The target is a CRAL-TRIO domain-containing protein from Brassicaceae.

Target sequence: MNPNPVSTTNAFVKPVPTEEEQAKIEEVRKLLGTLPEKLSRFCSDDEVLRYLRARNWHIKKATKMLKETLKWRVQYKPEEICWEEVAGEAETGKIYRSTCVDKLGRPVLVMRPSVENSKSVKGQIRYLVYCMENAIQNLPPGEEQMVWMIDFHGYSLANVSLRTTKETAHVLQEHYPERLAFAVLYNPPKFFEPFWKVARPFLEPKTRNKVKFVYSDDPNSKQIMVENFDMEKMESAFGGNDDSGFNINLHSERMKEDDKKRLAALENIASVSLDSLSILSVSDGAASNSTAHLNSQDVSEDEHQPQTKGSIP

Starting minibinder: MDDEEKKAAKRYLAKIFKELYEEAKKNGDPLAPVFKEAYKSPDDDFTKEEAKELAAFLYFLFNIIRF

Modelled complex:
């Protein structure tokens, strides 16, 4: 028997949904009804599956959750956030996508609370959402989850906003389900871990494995890092051999390049208004409102009317 | 740290654990008993600042495990 698989040159192959899973995907699609192209493309089988998993395979609950995300994406336009809007938030390196990936090639978001530079809750969340969208854009084929690396060096109350933390949690849980593989907490305050240890036995193994406490002076911590990362490419701040630190110019160039790719992909897709989404909710598979369509067609000189109420960000 | 500061820190933490408990209970979260019992009132004295750090960390920790 050959239990050790040979090195494969094949692209990573994602498991095909089971027949039962596929049936549940189709039920969610039926409940969503006809979607504008932009939202239909967002609602890939993989996206629907993430929402089904997040709601324990309850079709109506998963559909309700996904509808809320669709409404949020139409209003908030997370995929349209560009570097120029968030550059001020990004200046200190409080969040950036590392040049190092984990051993599965998954993007790593580095977070450094100690260099928080903003008092704006909305600005902080806008930049986090921008970083989330960038990390998702950079997932390798067959992967759907990212890694977080949180540097607690210099962490103190001055860097902590409970309000930002609560609003962050809402956005992540409601609109980015199943997107975290694990978070490394690097050198956190010593009194944090006992609370985690008390909680761990009540959690399923997948959930327990989402949090890794790493201390630079602990040999067990080196094992966690070596198991998950190529330490020759890991930043020295996290015990690796790459002495380069955060470089705002490199980060800016990487983000702008990714913005160009993402926006080019969007240019072939019609904008979606909130009114269109409201029509979707009313028409849960029902016949279309043909009278409204005829009136729109009859006003061809007004086809560029700001449509435009429902396009409000 | 004086007794009034200790009481204020404990009240703050108890409020945060109660919020976590109520949310966990509403959602059927398996951590609800933990928030009810083990996190209410550790014997350690916390400064008000440490209590706020812990509260933010607990919100962060128990919310990232769901995403």
């Amino acid at each position: 028997m050959n239990p050790n698989p040979v090195s494969t040159t094949n692209a990573f192959v994602k498991p095909v949904p089971t027949e039962e899973e596929q049936a549940k995907i189709e039920e969610v699609r039926k409940l969503l009804g006809t979607l504008p192209e932009k939202l239909s493309r967002f609602c890939s089988d993989d996206e629907v599956l993430r929402y089904l998993r997040a709601r324990n395979w309850h079709i109506k609950k998963a559909t309700k959750m996904l509808k809320e995300t669709l409404k949020w994406r139409v209003q908030y336009k997370p995929e349209e956030i560009c570097w120029e809007e968030v550059a001020g938030e990004a200046e200190t390196g409080k969040i950036y996508r590392s040049t190092c990936v984990d051993k599965l090639g998954r993007p790593v978001l580095v977070m450094r609370p100690s260099v928080e530079n903003s008092k704006s809750v909305k600005g902080q969340i806008r930049y986090l959402v921008y970083c989330m969208e960038n990390a998702i854009q950079n997932l390798p084929p067959g992967e759907e989850q990212m890694v977080w690396m949180i540097d607690f060096h210099g962490y103190s109350l001055a860097n902590v906003s409970l309000r930002t933390t609560k609003e962050t949690a809402h956005v992540l849980q409601e609109h980015y389900p199943e997107r975290l593989a694990f978070a490394v907490l690097y050198n956190p305050p010593k009194f944090f871990e006992p609370f985690w240890k008390v909680a761990r036995p009540f959690l399923e193994p997948k959930t327990r494995n989402k949090v890794k406490f790493v201390y630079s002076d602990d040999p067990n911590s080196k094992q966690i890092m070596v198991e998950n990362f190529d330490m020759e490419k890991m930043e020295s701040a996290f015990g690796g051999n790459d002495d380069s630190g955060f470089n705002i110019n490199l980060h800016s160039e990487r983000m702008k390049e990714d913005d160009k790719k993402r926006l080019a992909a969007l240019e072939n897709i019609a904008s979606v208004s909130l009114d269109s989404l409201s029509i979707l909710s009313v028409s849960d598979g029902a016949a279309s409102n043909s009278t409204a369509h005829l009136n729109s067609q009859d006003v061809s000189e007004d086809e560029h009317q700001p449509q435009t109420k429902g396009s409000i960000p | 740290m004086d007794d009034e500061e200790k009481k204020a820190a404990k009240r703050y933490l108890a409020k945060i654990f109660k919020e976590l408990y109520e949310e966990a209970k509403k959602n059927g979260d398996p951590l609800a008993p933990v928030f009810k019992e083990a996190y209410k009132s550790p014997d350690d004295d916390f400064t008000k600042e440490e209590a706020k750090e812990l509260a933010a960390f607990l919100y962060f920790l128990f919310n990232i495990i769901r995403f």

Every structure described here, and every gain, loss or neutral effect, is a computational estimate rather than a measurement.

A38L/A56W/F67M is predicted to make the binder more potent than the starting design. Ala38 has no steady contact, whereas the longer Leu38 reaches the target's Phe195 and Val198. Trp56 meets target Leu162, where alanine met Val160. At the binder's C-terminus, Met67 keeps phenylalanine's packing against target Trp148, Leu172 and Leu180 and adds backbone hydrogen bonds with Glu178, Arg179 and Leu180, perhaps because a flexible side chain lets the chain end settle. The pose shifts, and no single swap can take the credit. This mutant becomes the parent, the design on which further swaps are made.

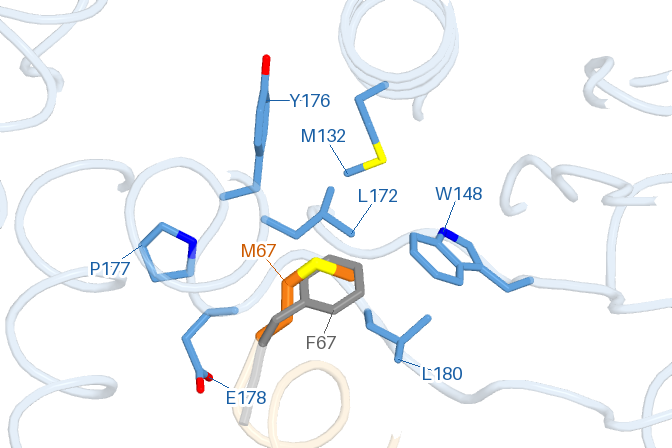
F67M near target Trp148, Leu172 and Leu180, with the old side chain gray, the new one orange and target residues blue. Throughout, dashed lines are the polar contacts of just the one model drawn; the text goes by what most predictions agree on, which may be fewer bonds.

For L13I/E50M/M67R versus the parent, predicted binding is far weaker. The mutant cannot be placed reliably, so only the old contacts offer clues: Leu13 rests on target Phe195, Glu50 on Phe191, and Met67 among hydrophobic side chains. Burying a charged arginine there would probably be costly, though the other swaps may contribute.

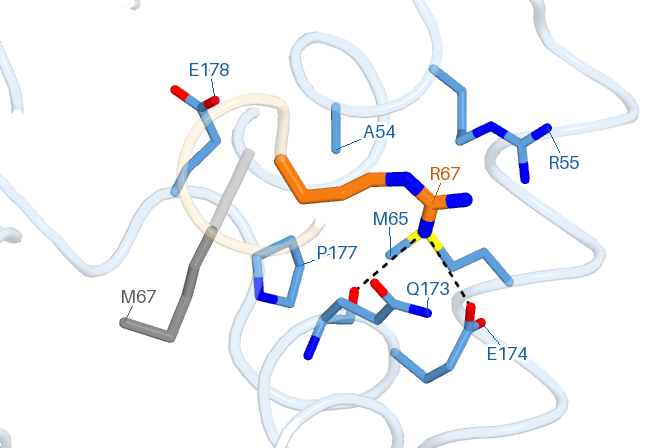
M67R, with target residues including Gln173, Glu174 and Glu178.

As for L13A/E37Q/F57Y/L61I, the modelled binding is looser than the parent's. Ala13 loses target Phe195, and Gln37 loses Val198 and Phe202. Tyr57 keeps target Phe192 but trades Phe152 and Leu185 for Phe213, while Ile61 retains leucine's partners, Trp196 and Val211. Lost packing and a hydroxyl in oily surroundings may outweigh the contacts gained as the pose shifts.

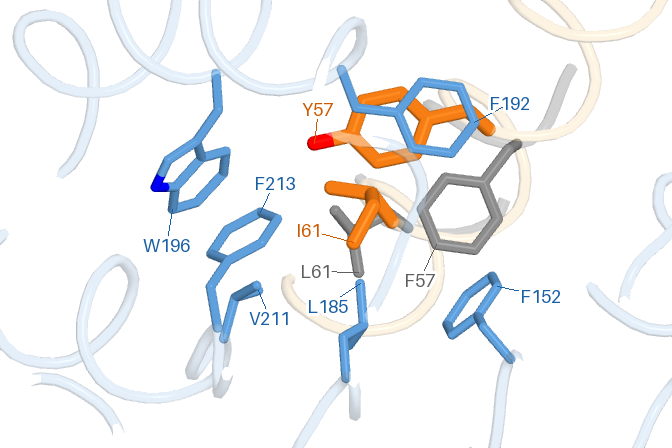
F57Y/L61I among target Phe192, Trp196, Val211 and Phe213.

The computed verdict on E23W/F46I/F57Y/L61A is a large loss. No dependable pose emerges. In the parent, Glu23 only grazes target Lys166, but Phe46, Phe57 and Leu61 all lie against aromatic target residues. Alanine at 61 could leave a cavity beside target Trp196, although its effect cannot be separated from the rest.

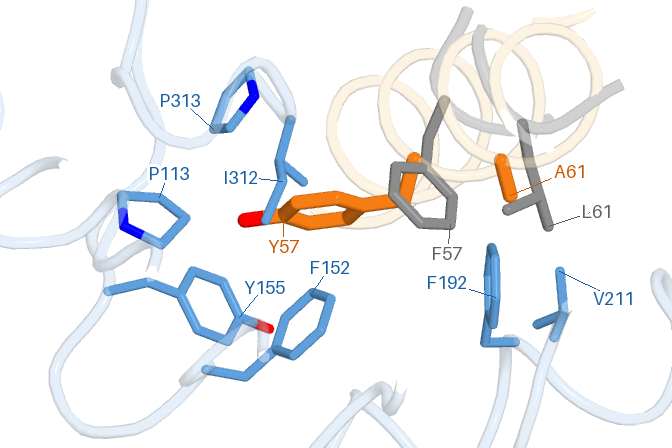
F57Y/L61A, with target residues including Phe152, Phe192 and Val211.

E50A is expected to leave the binder far less potent than the parent. This swap alone makes the binding mode uncertain. Glu50, on the binder's third helix, lies against target Phe191, and alanine may be too short to replace it. A charged residue can contribute packing through the carbon atoms of its side chain.

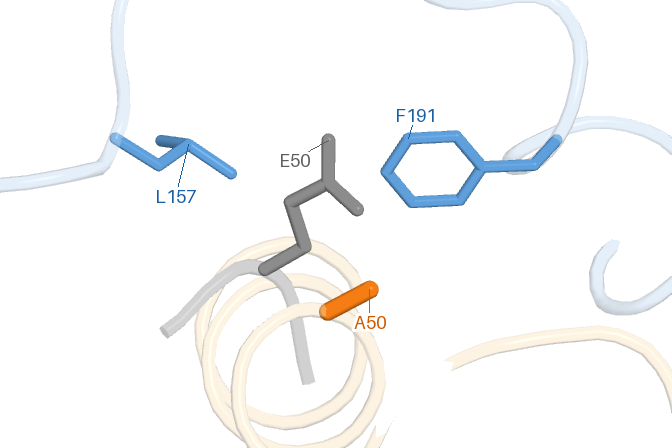
E50A beside target Leu157 and Phe191.

Set the E23K/E37R/L61K mutant against the parent, and it is predicted to bind much more weakly. Its placement is unresolved. All three swaps introduce positive charge: Glu23 was near the target's positive Lys166, Glu37 against Val198 and Phe202, and Leu61 against Trp196 and Val211. Repulsion and the burial of charge are both plausible causes.

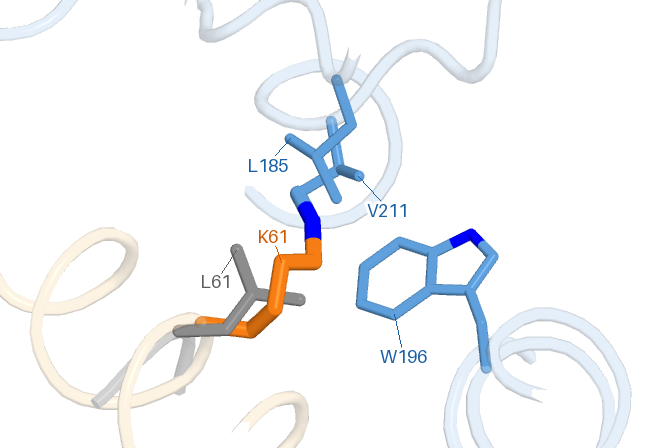
L61K with target Leu185, Trp196 and Val211.

With F17L/E50F/E53H/Y59D, the binder is modelled to hold the target far more loosely. The parent's Phe17, Glu50, Glu53 and Tyr59 touch target Phe195, Phe191, Leu157 and Lys166, respectively. Aspartate at 59 might seem a natural partner for that lysine, but without a trustworthy pose there is no evidence of pairing, nor of which swap does the harm.

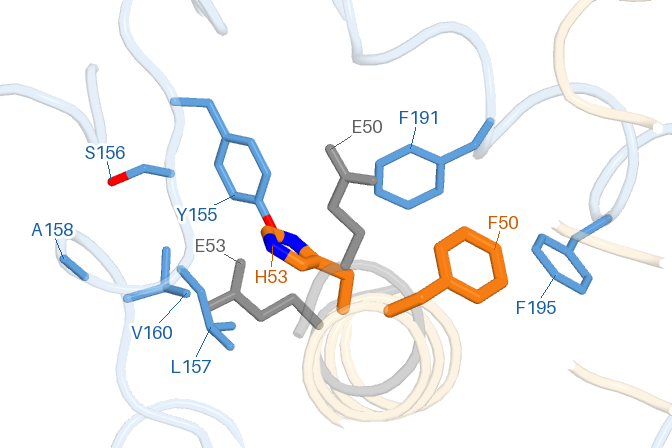
E53H/E50F near target Tyr155, Leu157 and Phe191.

For F46A/K52Y, the predicted verdict is a loss. Removing the ring from the binder's loop residue Phe46 gives up target Phe191 and Phe195. Tyr52 meets target Leu157, where lysine met Leu162. The binder shifts and its Arg66 gains a hydrogen bond to target Gln173, apparently too little to repay the missing aromatic packing.

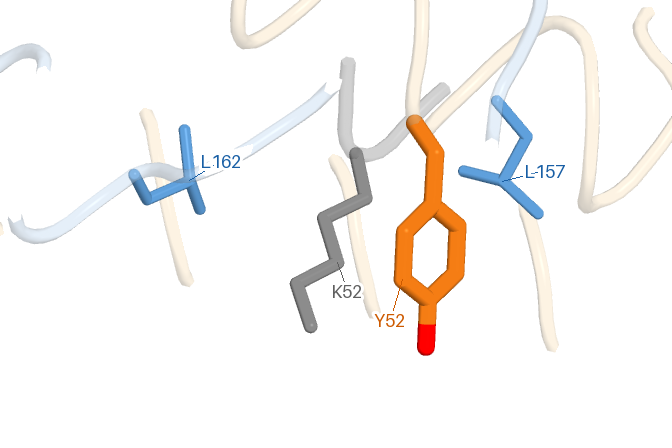
K52Y with target Leu157 and Leu162.

E37A/R66H is predicted to render the binder more potent than the parent. Ala37 gives up target Val198 and Phe202, while His66 settles against Gln173, which arginine only brushed. In the shifted pose, binder Glu19 forms a salt bridge with target Lys166, and binder Leu31 meets Ala199 and Leu203. Those Glu19 and Leu31 contacts also appear in the losing L13A/E37Q/F57Y/L61I mutant, so they do not guarantee a gain. Both swaps are carried forward.

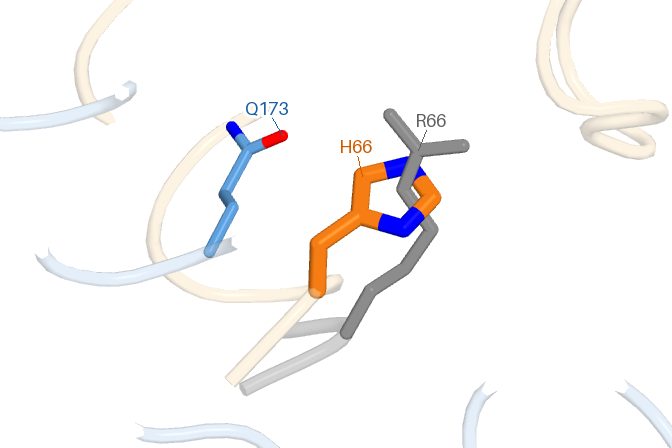
R66H beside target Gln173.

The L58V mutant, compared with this new parent, is computed to bind tighter. Leu58 hardly reaches target Phe195, yet the smaller valine sits against it. Binder Phe35 and Leu61 also gain that ring as Phe46 and Leu54 lose it, and binder Pro33 picks up target Phe202. Shortening a side chain seems to let its neighbors repack more favorably. Val58 joins the parent.

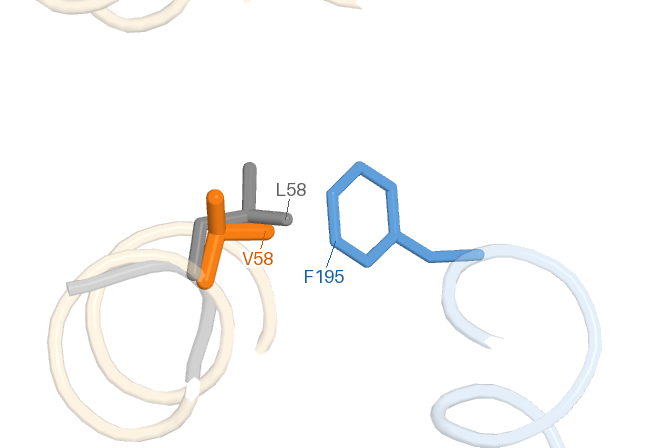
L58V beside target Phe195.

Regarding I65H, predicted binding is much looser than the parent's. Ile65 fits against target Trp196, Leu203 and Thr207. Histidine exchanges that packing for a hydrogen bond to Thr207, and as the pose moves, binder Trp56 loses its hydrogen bond to target Thr165. This isolated swap suggests that a polar bond is a poor substitute for hydrophobic fit here.

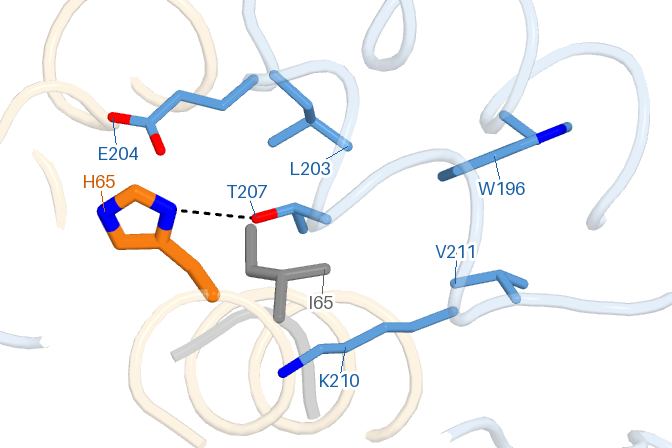
I65H among target Trp196, Leu203 and Thr207.

F17H/N63L comes out as a large computed loss. Position 17 only skims target Phe195 before and after. Asn63 hydrogen-bonds to target Gln173 and the backbone of Thr165, whereas leucine offers only packing, against Trp148, Thr168, Ala169 and Leu172. Binder Ile65 also loses target Leu203. Directional bonds may matter more at 63 than extra packing, though His17 could share the blame.

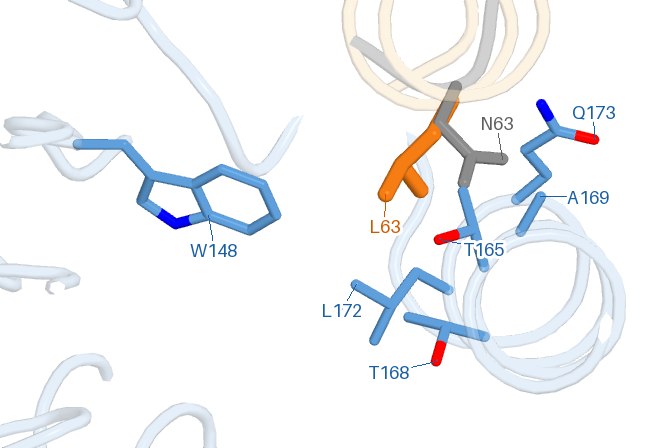
N63L near target Thr165, Ala169, Leu172 and Gln173.

E23Q/P30D/Y59Q/F62M is expected to leave the binder about as potent as the parent. Position 23 still has no steady contact, and position 30 stays marginal. Gln59 keeps tyrosine's target partners, Leu162 and Lys166, and adds Thr165. Met62 gains a backbone hydrogen bond to target Gln173, while binder Leu61 loses Trp196. These changes may be minor or may cancel, and the parent is kept.

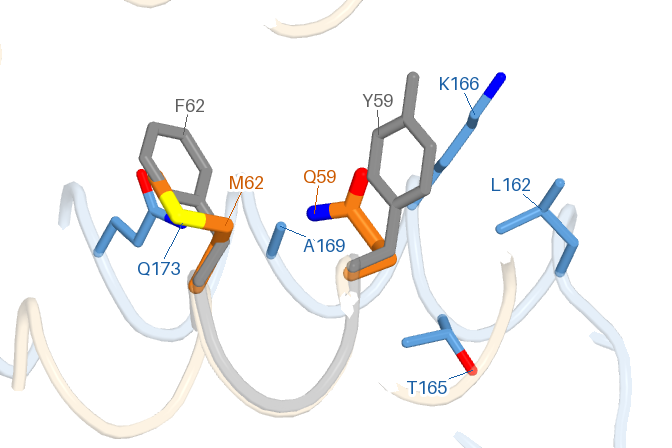
Y59Q/F62M near target Leu162, Lys166 and Gln173.

For E50Q/E53S/F60L/F62K versus the parent, the prediction is tighter binding. Gln50 preserves glutamate's length and its contact with target Phe191. Ser53 gives up target Leu157 but stays against Tyr155, Phe191 and Phe192, adding a hydrogen bond to Tyr155. Leu60 still meets target Ile150, and position 62 remains peripheral. Removing negative charge beside an aromatic patch plausibly helps, although no swap is tested alone. All four pass into the parent.

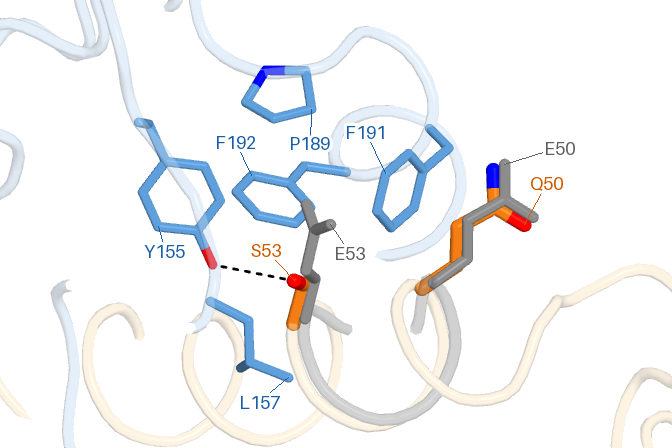
E53S/E50Q beside target Tyr155, Phe191 and Phe192.

As for D44L/D45V, the mutant is modelled to bind more loosely. Neither loop aspartate has a steady target contact, and of their replacements only Leu44 brushes target Pro194. Binder Phe46 loses target Phe191, and Met67 loses its backbone hydrogen bond to target Lys210, though other packing appears. The effect may be indirect, since aspartates often help shape a loop.

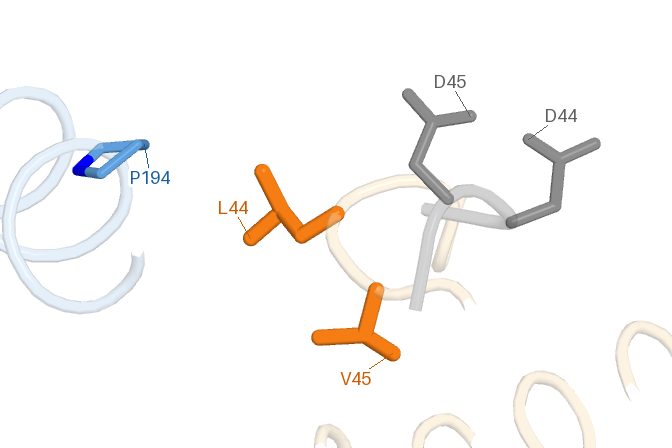
D44L/D45V near target Pro194, with the old binder laid onto the new pose.

The computed verdict on N63I/I65H is a loss. Ile63 gains target Trp148 but cannot make asparagine's hydrogen bond to Gln173. His65 again bonds to target Thr207 at the expense of Trp196 and Leu203. The pose shifts, breaking the salt bridge between binder Glu19 and target Lys166. This fits the earlier suggestion that 63 should be polar and 65 hydrophobic.

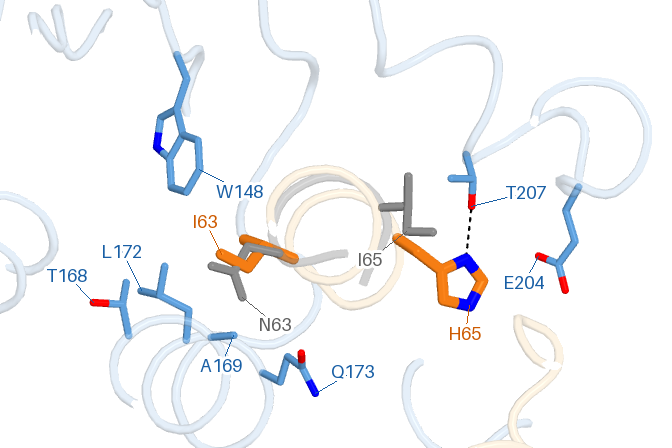
N63I/I65H with target Trp148, Gln173 and Thr207.

Q50K/Y59F/L60F/I64Y is predicted to make the binder far less potent than the parent. No reliable placement is found. In the parent, Gln50 touches target Phe191, Tyr59 touches Leu162 and Lys166, Leu60 touches Ile150, and Ile64 nestles among Trp148, Leu180, Ala183 and Lys210. Rings at 60 and 64, a helical turn apart, may crowd that face, and lysine at 50 returns charge to the aromatic patch.

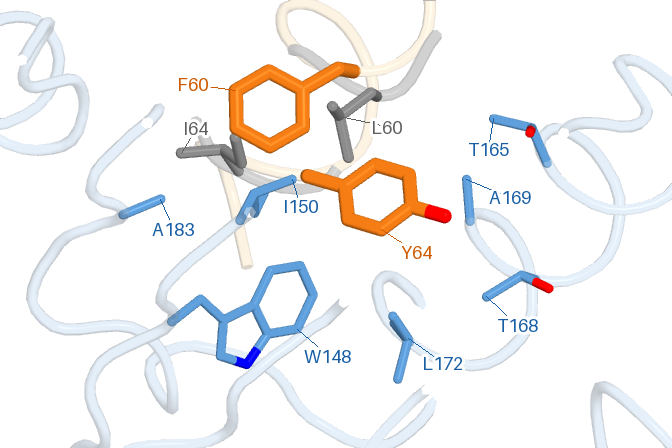
I64Y/L60F near target Trp148, Ile150 and Ala183.

The best design overall carries E37A/A38L/E50Q/E53S/A56W/L58V/F60L/F62K/R66H/F67M. It is predicted to bind far better than the start, and its interface is modelled with confidence.

Final sequence: MDDEEKKAAKRYLAKIFKELYEEAKKNGDPLAPVFKALYKSPDDDFTKEQAKSLAWFVYLLKNIIHM

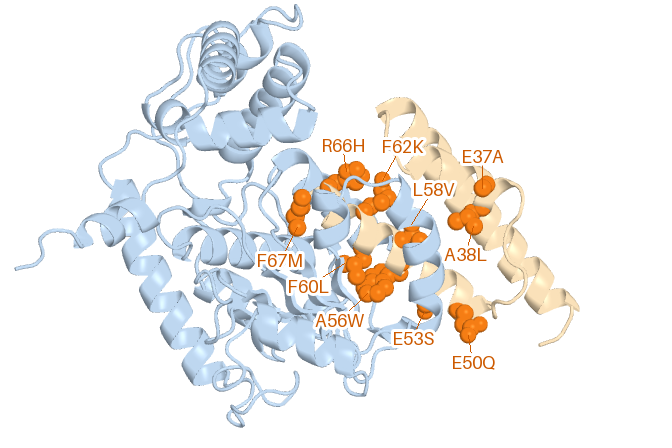
The whole final complex, with the target pale blue, the binder pale orange and side chains that differ from the start as orange spheres.

The predictions favor a binder whose third helix presents a mostly hydrophobic face to this target. Aromatic Trp56 and Phe57 lie around target Phe192, while aliphatic Val58, Leu60, Leu61, Ile64 and Ile65 cover a surface that includes target Trp148, Ile150, Phe195 and Trp196. Flexible, nonpolar Met67 combines packing with backbone hydrogen bonds. From outside that helix, binder Leu31, Pro33, Val34, Phe35 and Leu38 cover the target's stretch from Phe195 to Leu203, and binder Phe17 and Phe46 add rings against Phe195 and Phe191.

Polar residues are favored where they have specific partners: binder Ser53 with target Tyr155, Asn63 with Gln173, and Glu19 with Lys166. At binder position 50, only glutamate and glutamine appear in well-placed designs.

The firmest lessons come from single swaps, which favor valine over leucine at 58 and warn against alanine at 50 and histidine at 65. More tentatively, the combined mutants argue against positive charge at 61 or 67, a hydrophobic residue at 63, tyrosine at 57 or 64, and removal of Phe46 or the loop aspartates before it.